Designing a minibinder against the phosphatase KdsC

The target is 3-deoxy-D-manno-octulosonate 8-phosphate phosphatase KdsC from a Marinimicrobia bacterium.

Target sequence: MIDKIKLIITDVDGILTDGSIYIGKDGDEYKKFNVLDGAAVKYAQFAKIQIAVISGRYSDATTSRMKELGLNELCFQGALNKIKPYEEIRSKLNLDHHEIAYIGDDLIDIPVLEKVGFPICSNDAHEYVKKISKFCTDSNGGEGVFREVVEFILKSQGRFEETLNSIKEQIYKK

Starting binder sequence: DEVRRVGEEYLRELEETDERKSDRFKSQARAIIEDALRDGETAEQLERQMQALYDHWKDSLGKRTARKYEEFKAKLRLLQQ

All structures and binding changes here are computed predictions, not experimental observations.

Trial 1. Problem: Binder Gln28, in helix 2, rests on target Phe135, while Ser27 and Arg77 (helix 4) make no steady target contact. Does changing serine 27 to lysine, glutamine 28 to serine and arginine 77 to glutamine impair binding? Solution: No, predicted binding improves, and this variant becomes the parent sequence. Lys27 hydrogen-bonds to the target backbone at Lys130 and Ser133, Ser28 does so at Lys134, and Gln77 makes no steady contact. The new bonds plausibly anchor helix 2, though no single substitution can take the credit.

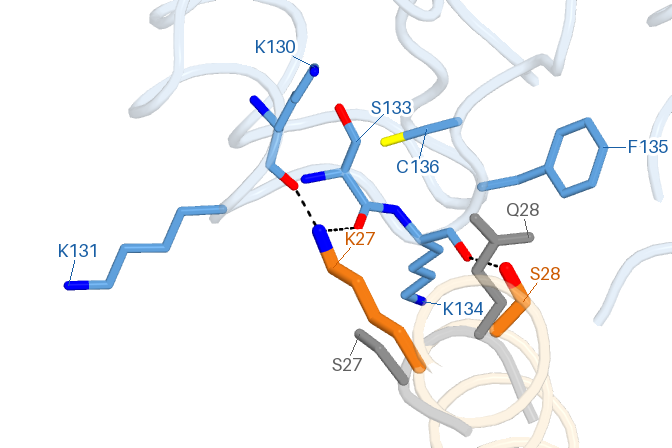
Serine 27 to lysine and glutamine 28 to serine near target Lys130, Ser133, Lys134 and Phe135, with old side chains gray, new ones orange and target residues blue. These views use one predicted model apiece and draw its polar contacts as dashes; the text counts only contacts that most of the models share.

Trial 2. Problem: Binder His56, in helix 3, packs against target Phe135 and Glu148 and hydrogen-bonds to the latter. True or false: changing histidine 56 to tyrosine weakens binding relative to the parent sequence. Solution: False; it is predicted to bind better, and Tyr56 joins the parent sequence. Tyrosine keeps those contacts, adds packing against target Asp138 and hydrogen-bonds to its backbone. The longer reach of its hydroxyl-tipped ring probably explains the gain.

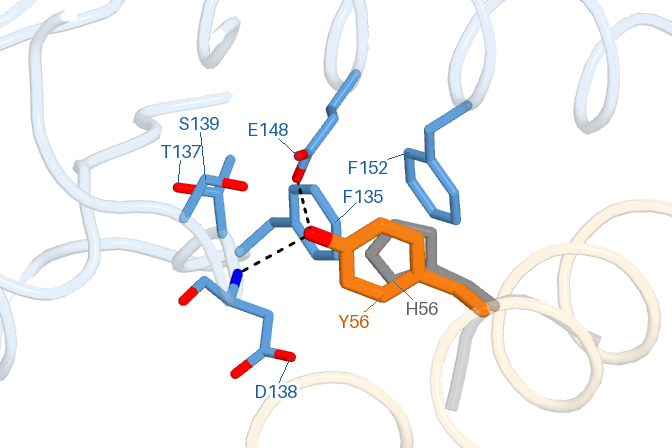
Histidine 56 to tyrosine, with target Phe135, Asp138 and Glu148.

Trial 3. Problem: Binder Arg24 hydrogen-bonds to target Asn123 and forms a salt bridge with Asp138. Binder Glu41, in a loop, grazes target Met1, while Gln49 lies against target Ile2 and Ser156, bonding to the Ile2 backbone. Is changing arginine 24 to tyrosine, glutamate 41 to glutamine and glutamine 49 to arginine harmful or helpful? Solution: Very harmful in the prediction, which yields no reliable complex. Losing the salt bridge is one possible cause among several.

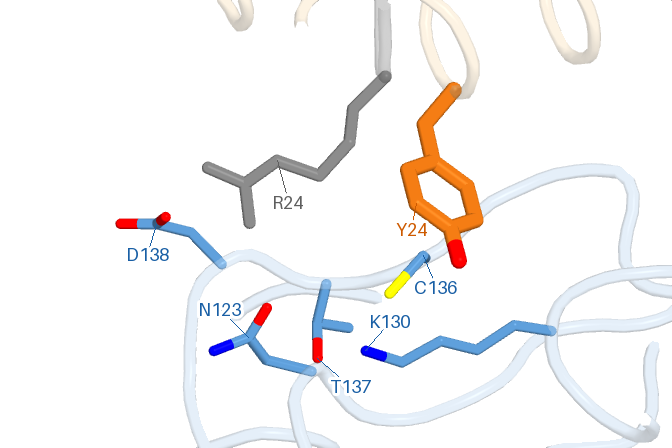
Arginine 24 to tyrosine, with target Asn123 and Asp138.

Trial 4. Problem: Binder Ile32 and Gln49 both touch target Ile2, and Glu41 brushes target Met1. Tag the variant changing isoleucine 32 to threonine, glutamate 41 to lysine and glutamine 49 to tyrosine as better, worse or tie. Solution: Worse, by a large predicted margin, and the binder's placement becomes uncertain. Smaller, polar threonine may cover Ile2 poorly, or tyrosine may crowd it.

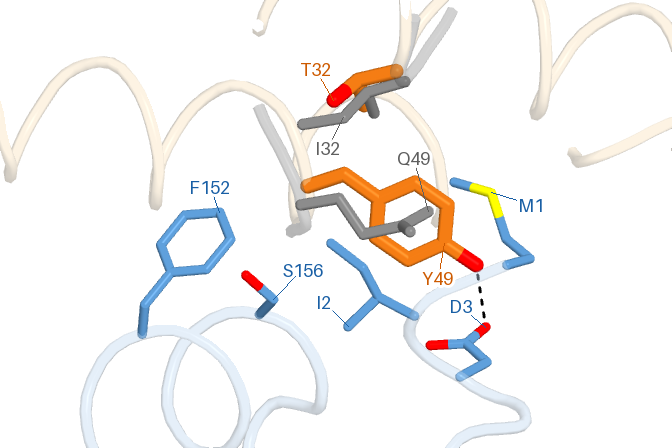
Glutamine 49 to tyrosine and isoleucine 32 to threonine, with target Ile2 and Ser156.

Trial 5. Problem: Binder Ser28 hydrogen-bonds to the backbone of target Lys134. Does changing serine 28 to glutamate give a binder at least as good as the parent sequence? Solution: No, its predicted binding falls short. Glu28 instead meets target Phe135 and the Cys136 backbone. Binder Arg24 and Tyr56 gain contacts with target Thr137, while Arg48 stops packing against target Ser156. Like the original glutamine, glutamate misses the Lys134 bond, suggesting that a short polar side chain fits best.

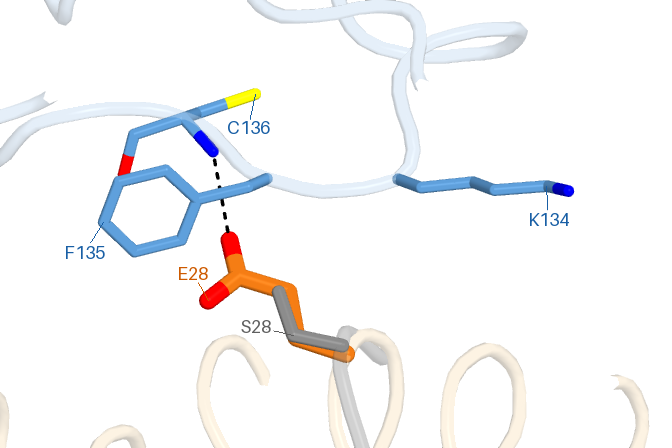
Serine 28 to glutamate, with target Lys134, Phe135 and Cys136.

Trial 6. Problem: Binder Gln49, in helix 3, packs against target Ile2 and Ser156 and hydrogen-bonds to the Ile2 backbone. Does changing glutamine 49 to methionine impair binding? Solution: No; predicted binding is about the same, and the parent sequence keeps glutamine. Methionine preserves the packing without the hydrogen bond, so a flexible side chain of this size seems sufficient.

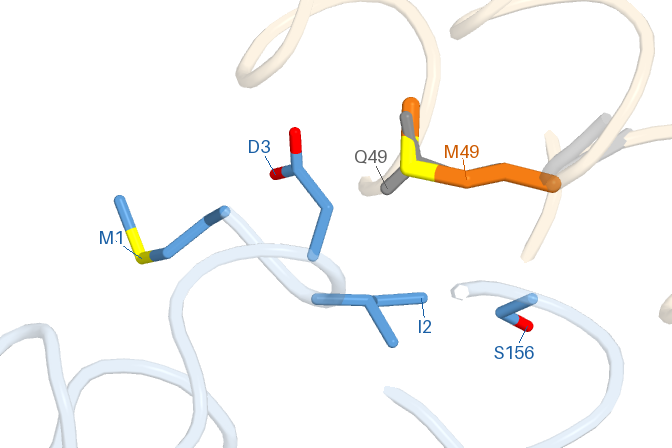
Glutamine 49 to methionine, with target Ile2 and Ser156.

Trial 7. Problem: Binder Asp35, in helix 2, forms a salt bridge with target Lys134. True or false: changing aspartate 35 to glycine leaves binding weaker than in the parent sequence. Solution: True, it is expected to bind less well. Gly35 only skims target Met1. The missing charge pair is a likely cause, and glycine may also loosen the helix.

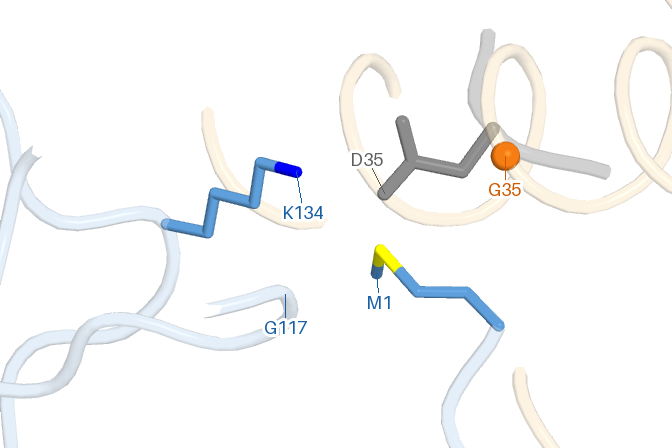
Aspartate 35 to glycine, with target Met1 and Lys134.

Trial 8. Problem: Binder Lys27 bonds to the target backbone at Lys130 and Ser133 and leans on Lys131. Binder Arg48 pairs with target Asp3 and covers Ser156 through Gly158, while Ala52 nestles against target Phe152, Lys155 and Ser156. Is changing lysine 27 to leucine, arginine 48 to lysine and alanine 52 to lysine harmful or helpful? Solution: Severely harmful by prediction, with no dependable binding arrangement. Leucine's side chain cannot hydrogen-bond, and lysine may overfill alanine's space, but these effects cannot be separated.

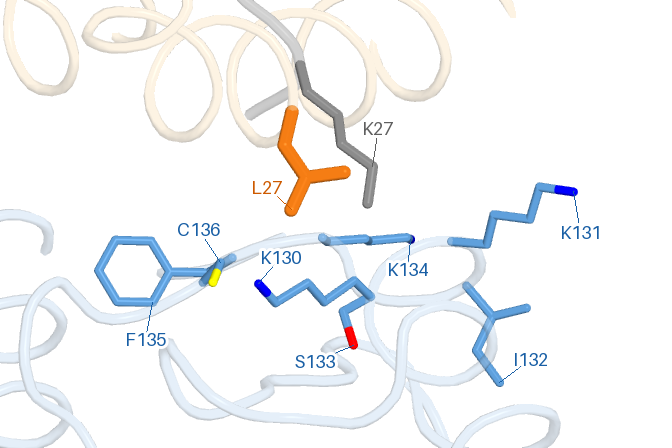
Lysine 27 to leucine, with target Lys130, Lys131 and Ser133.

Trial 9. Problem: Binder Ile32 touches target Ile2, Arg48 pairs with target Asp3, and Tyr56 contacts target Phe135, Asp138 and Glu148. Is the variant changing isoleucine 32 to glutamate, arginine 48 to asparagine and tyrosine 56 to leucine better, worse or a tie? Solution: Far worse as modelled, with no trustworthy pose. Putting charge beside greasy Ile2, removing the salt bridge and losing tyrosine's hydroxyl could each contribute.

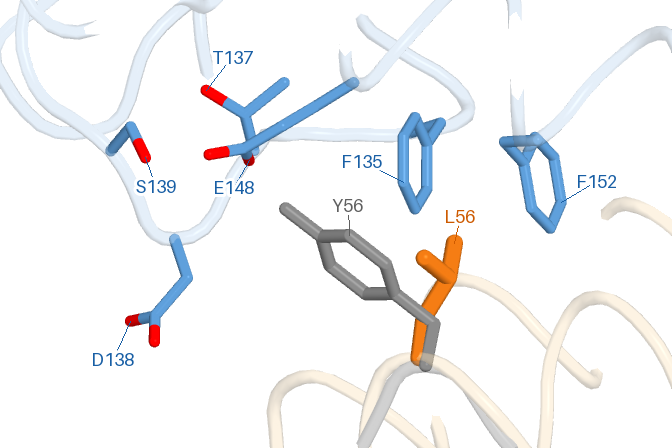
Tyrosine 56 to leucine, overlaid on the parent sequence's pose, with target Phe135, Asp138 and Glu148.

Trial 10. Problem: Binder Asp35 pairs with target Lys134, Ala52 sits against target Phe152, Lys155 and Ser156, and Leu53 against target Phe135 and Phe152. Does changing aspartate 35 to asparagine, alanine 52 to lysine and leucine 53 to arginine at least match the parent sequence? Solution: No, it is predicted to fall far short and cannot be placed reliably. Long, charged side chains probably suit the aromatic patch poorly, and asparagine also forfeits the salt bridge.

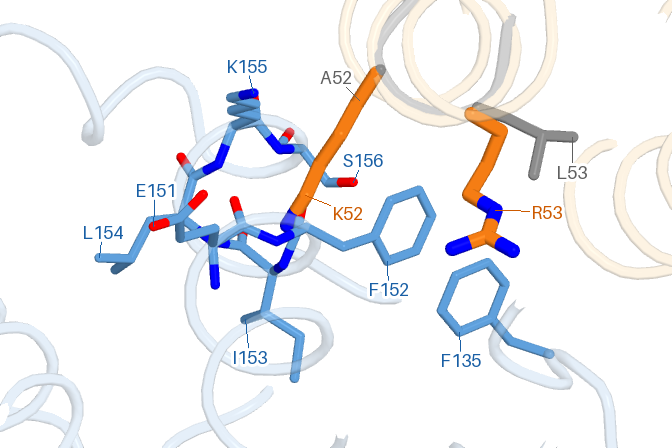
Leucine 53 to arginine and alanine 52 to lysine, overlaid on the parent sequence's pose, with target Phe135, Phe152, Lys155 and Ser156.

Trial 11. Problem: Binder Arg48, in helix 3, forms a salt bridge with target Asp3, bonds to the Ser156 backbone and lies along Ser156, Gln157 and Gly158. Does changing arginine 48 to aspartate impair binding? Solution: Yes, predicted binding is greatly impaired, and no convincing complex forms. Aspartate likely repels Asp3 and is too short to replace arginine's packing.

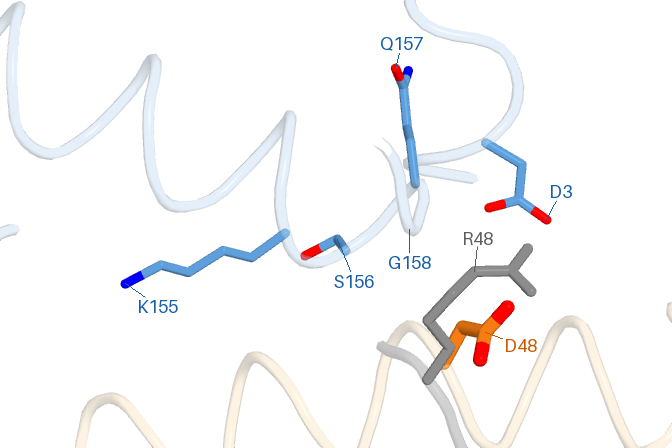
Arginine 48 to aspartate, with target Asp3, Ser156, Gln157 and Gly158.

Trial 12. Problem: Binder Arg24 and Arg48 pair with target Asp138 and Asp3, respectively, and binder Trp57 rests on Asp138. True or false: changing arginine 24 to isoleucine, arginine 48 to lysine and tryptophan 57 to tyrosine weakens binding. Solution: True, it is computed to bind far less well, with its position unresolved. Both contacts with Asp138 are altered, so this does not show whether lysine alone could replace Arg48.

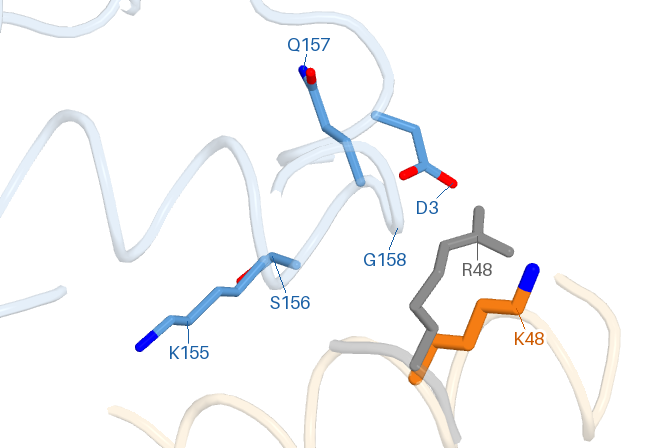
Arginine 48 to lysine, with target Asp3, Ser156, Gln157 and Gly158.

Trial 13. Problem: Binder Asp39 and Glu41 lightly touch target Met1, Asp39 also grazes target Lys4, and Arg48 links target Asp3 with Ser156 through Gly158. Is changing aspartate 39 to glutamate, glutamate 41 to valine and arginine 48 to glutamine harmful or helpful? Solution: Harmful, the prediction says. Glu39 and Val41 both pack against Met1. Gln48 keeps Ser156 and Gly158 but loses Asp3 and Gln157, and binder Gln49 loses its bond to target Ile2. The added packing apparently cannot offset these losses.

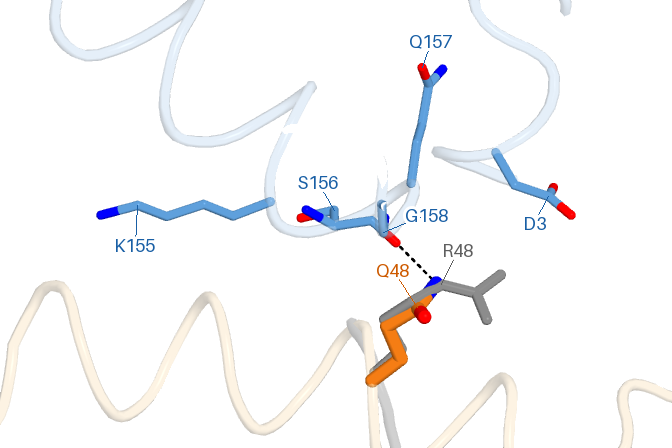
Arginine 48 to glutamine, with target Asp3, Ser156, Gln157 and Gly158.

Trial 14. Problem: Binder Arg24 engages target Asn123 and Asp138, Lys27 bonds to the target backbone, and Leu53 contacts target Phe135 and Phe152. Tag the variant changing arginine 24 to glutamate, lysine 27 to valine and leucine 53 to proline as better, worse or tie. Solution: Much worse in the prediction, without a credible pose. Glutamate may repel Asp138, valine cannot make lysine's bonds, and proline probably distorts helix 3.

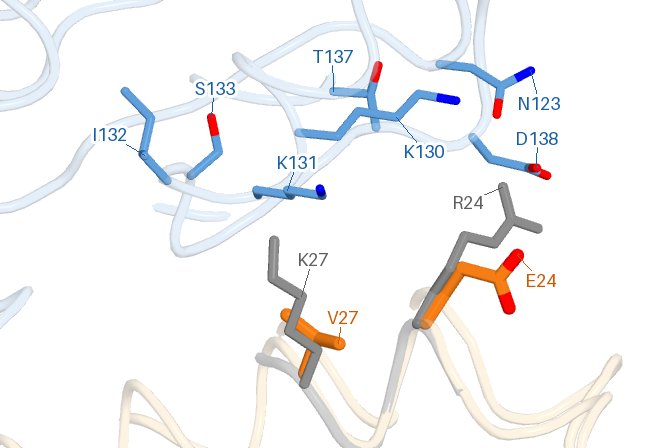
Arginine 24 to glutamate and lysine 27 to valine, overlaid on the parent sequence's pose, with target Asn123, Lys130, Ser133 and Asp138.

Trial 15. Problem: Binder Asp35 pairs with target Lys134, Gln45 hydrogen-bonds to target Asp3, and Tyr56 spans target Phe135, Asp138 and Glu148. Does changing aspartate 35 to phenylalanine, glutamine 45 to alanine and tyrosine 56 to histidine meet the bar set by the parent sequence? Solution: No, predicted binding falls far below it. Phe35 rests on target Met1, Ala45 hardly reaches Asp3, and His56 trades Asp138 for target Phe152. Binder Asp39 gains a salt bridge with target Lys4 and Trp57 meets Phe135, while Ala52 loses Phe152. The lost polar contacts probably outweigh the gains, consistent with trials 2 and 7.

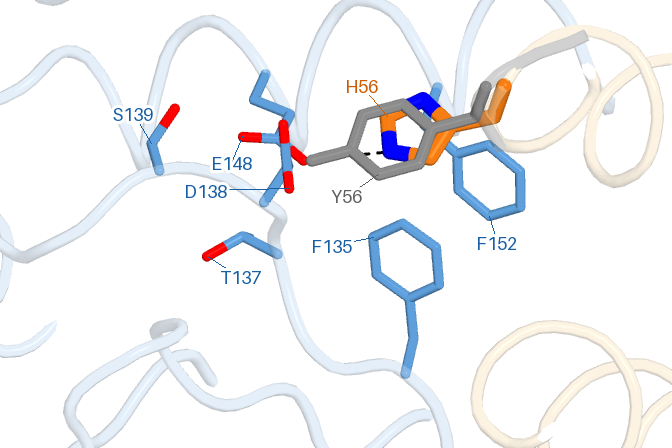
Tyrosine 56 to histidine, with target Phe135, Asp138, Glu148 and Phe152.

Trial 16. Problem: Binder Leu53, in helix 3, packs against target Phe135 and Phe152. Does changing leucine 53 to isoleucine impair binding? Solution: Yes, predicted binding drops sharply, leaving no well-defined complex. Both residues are hydrophobic and equal in size, so shape is the likely issue: isoleucine branches nearer the backbone, which may spoil the fit or strain the helix.

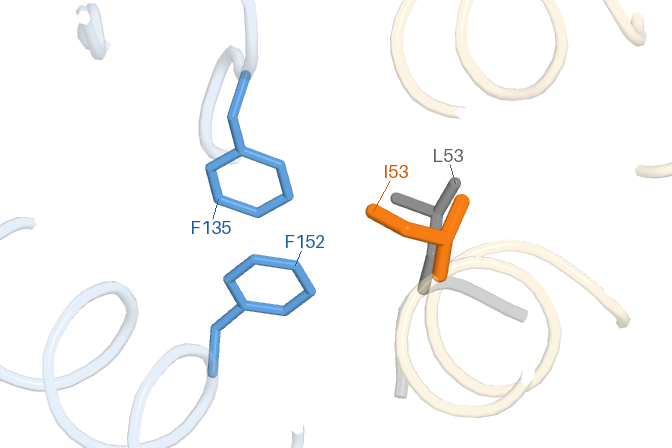
Leucine 53 to isoleucine, with target Phe135 and Phe152.

The best design is the parent sequence from trial 2, carrying Lys27, Ser28, Tyr56 and Gln77. Its interface is confidently modelled, and it is predicted to bind far better than the starting binder.

Final binder sequence: DEVRRVGEEYLRELEETDERKSDRFKKSARAIIEDALRDGETAEQLERQMQALYDYWKDSLGKRTARKYEEFKAKLQLLQQ

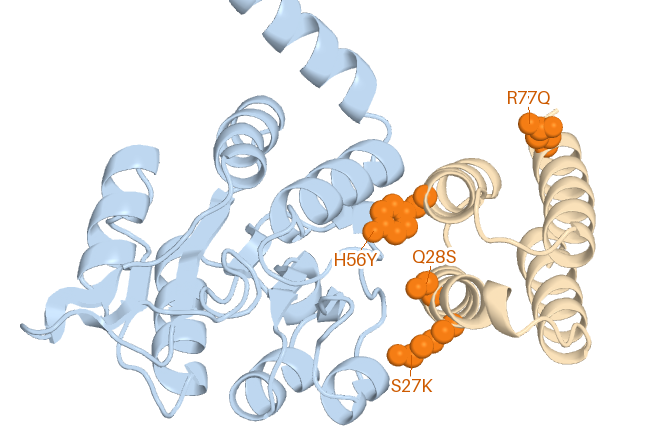
The final complex, with the target pale blue, the binder pale orange and side chains that differ from the start as orange spheres.

The predictions favor a binder with a closely fitted hydrophobic center surrounded by polar anchors. On helix 3, they favor leucine at 53 against target Phe135 and Phe152, tyrosine at 56 reaching target Asp138 and Glu148, and arginine at 48 beside target Asp3. Position 49 accepts glutamine or methionine. On helix 2, they favor serine at 28 for the backbone of target Lys134 and aspartate at 35 for its charge.

Binder Arg24, Lys27, Ile32, Gln45, Ala52 and Trp57 also contact the target and seem worth keeping, although they were changed only in combinations. The clearest things to avoid are isoleucine at 53, negative charge at 48, glutamate at 28 and glycine at 35. Bulky, charged side chains facing the target's phenylalanines also look unfavorable.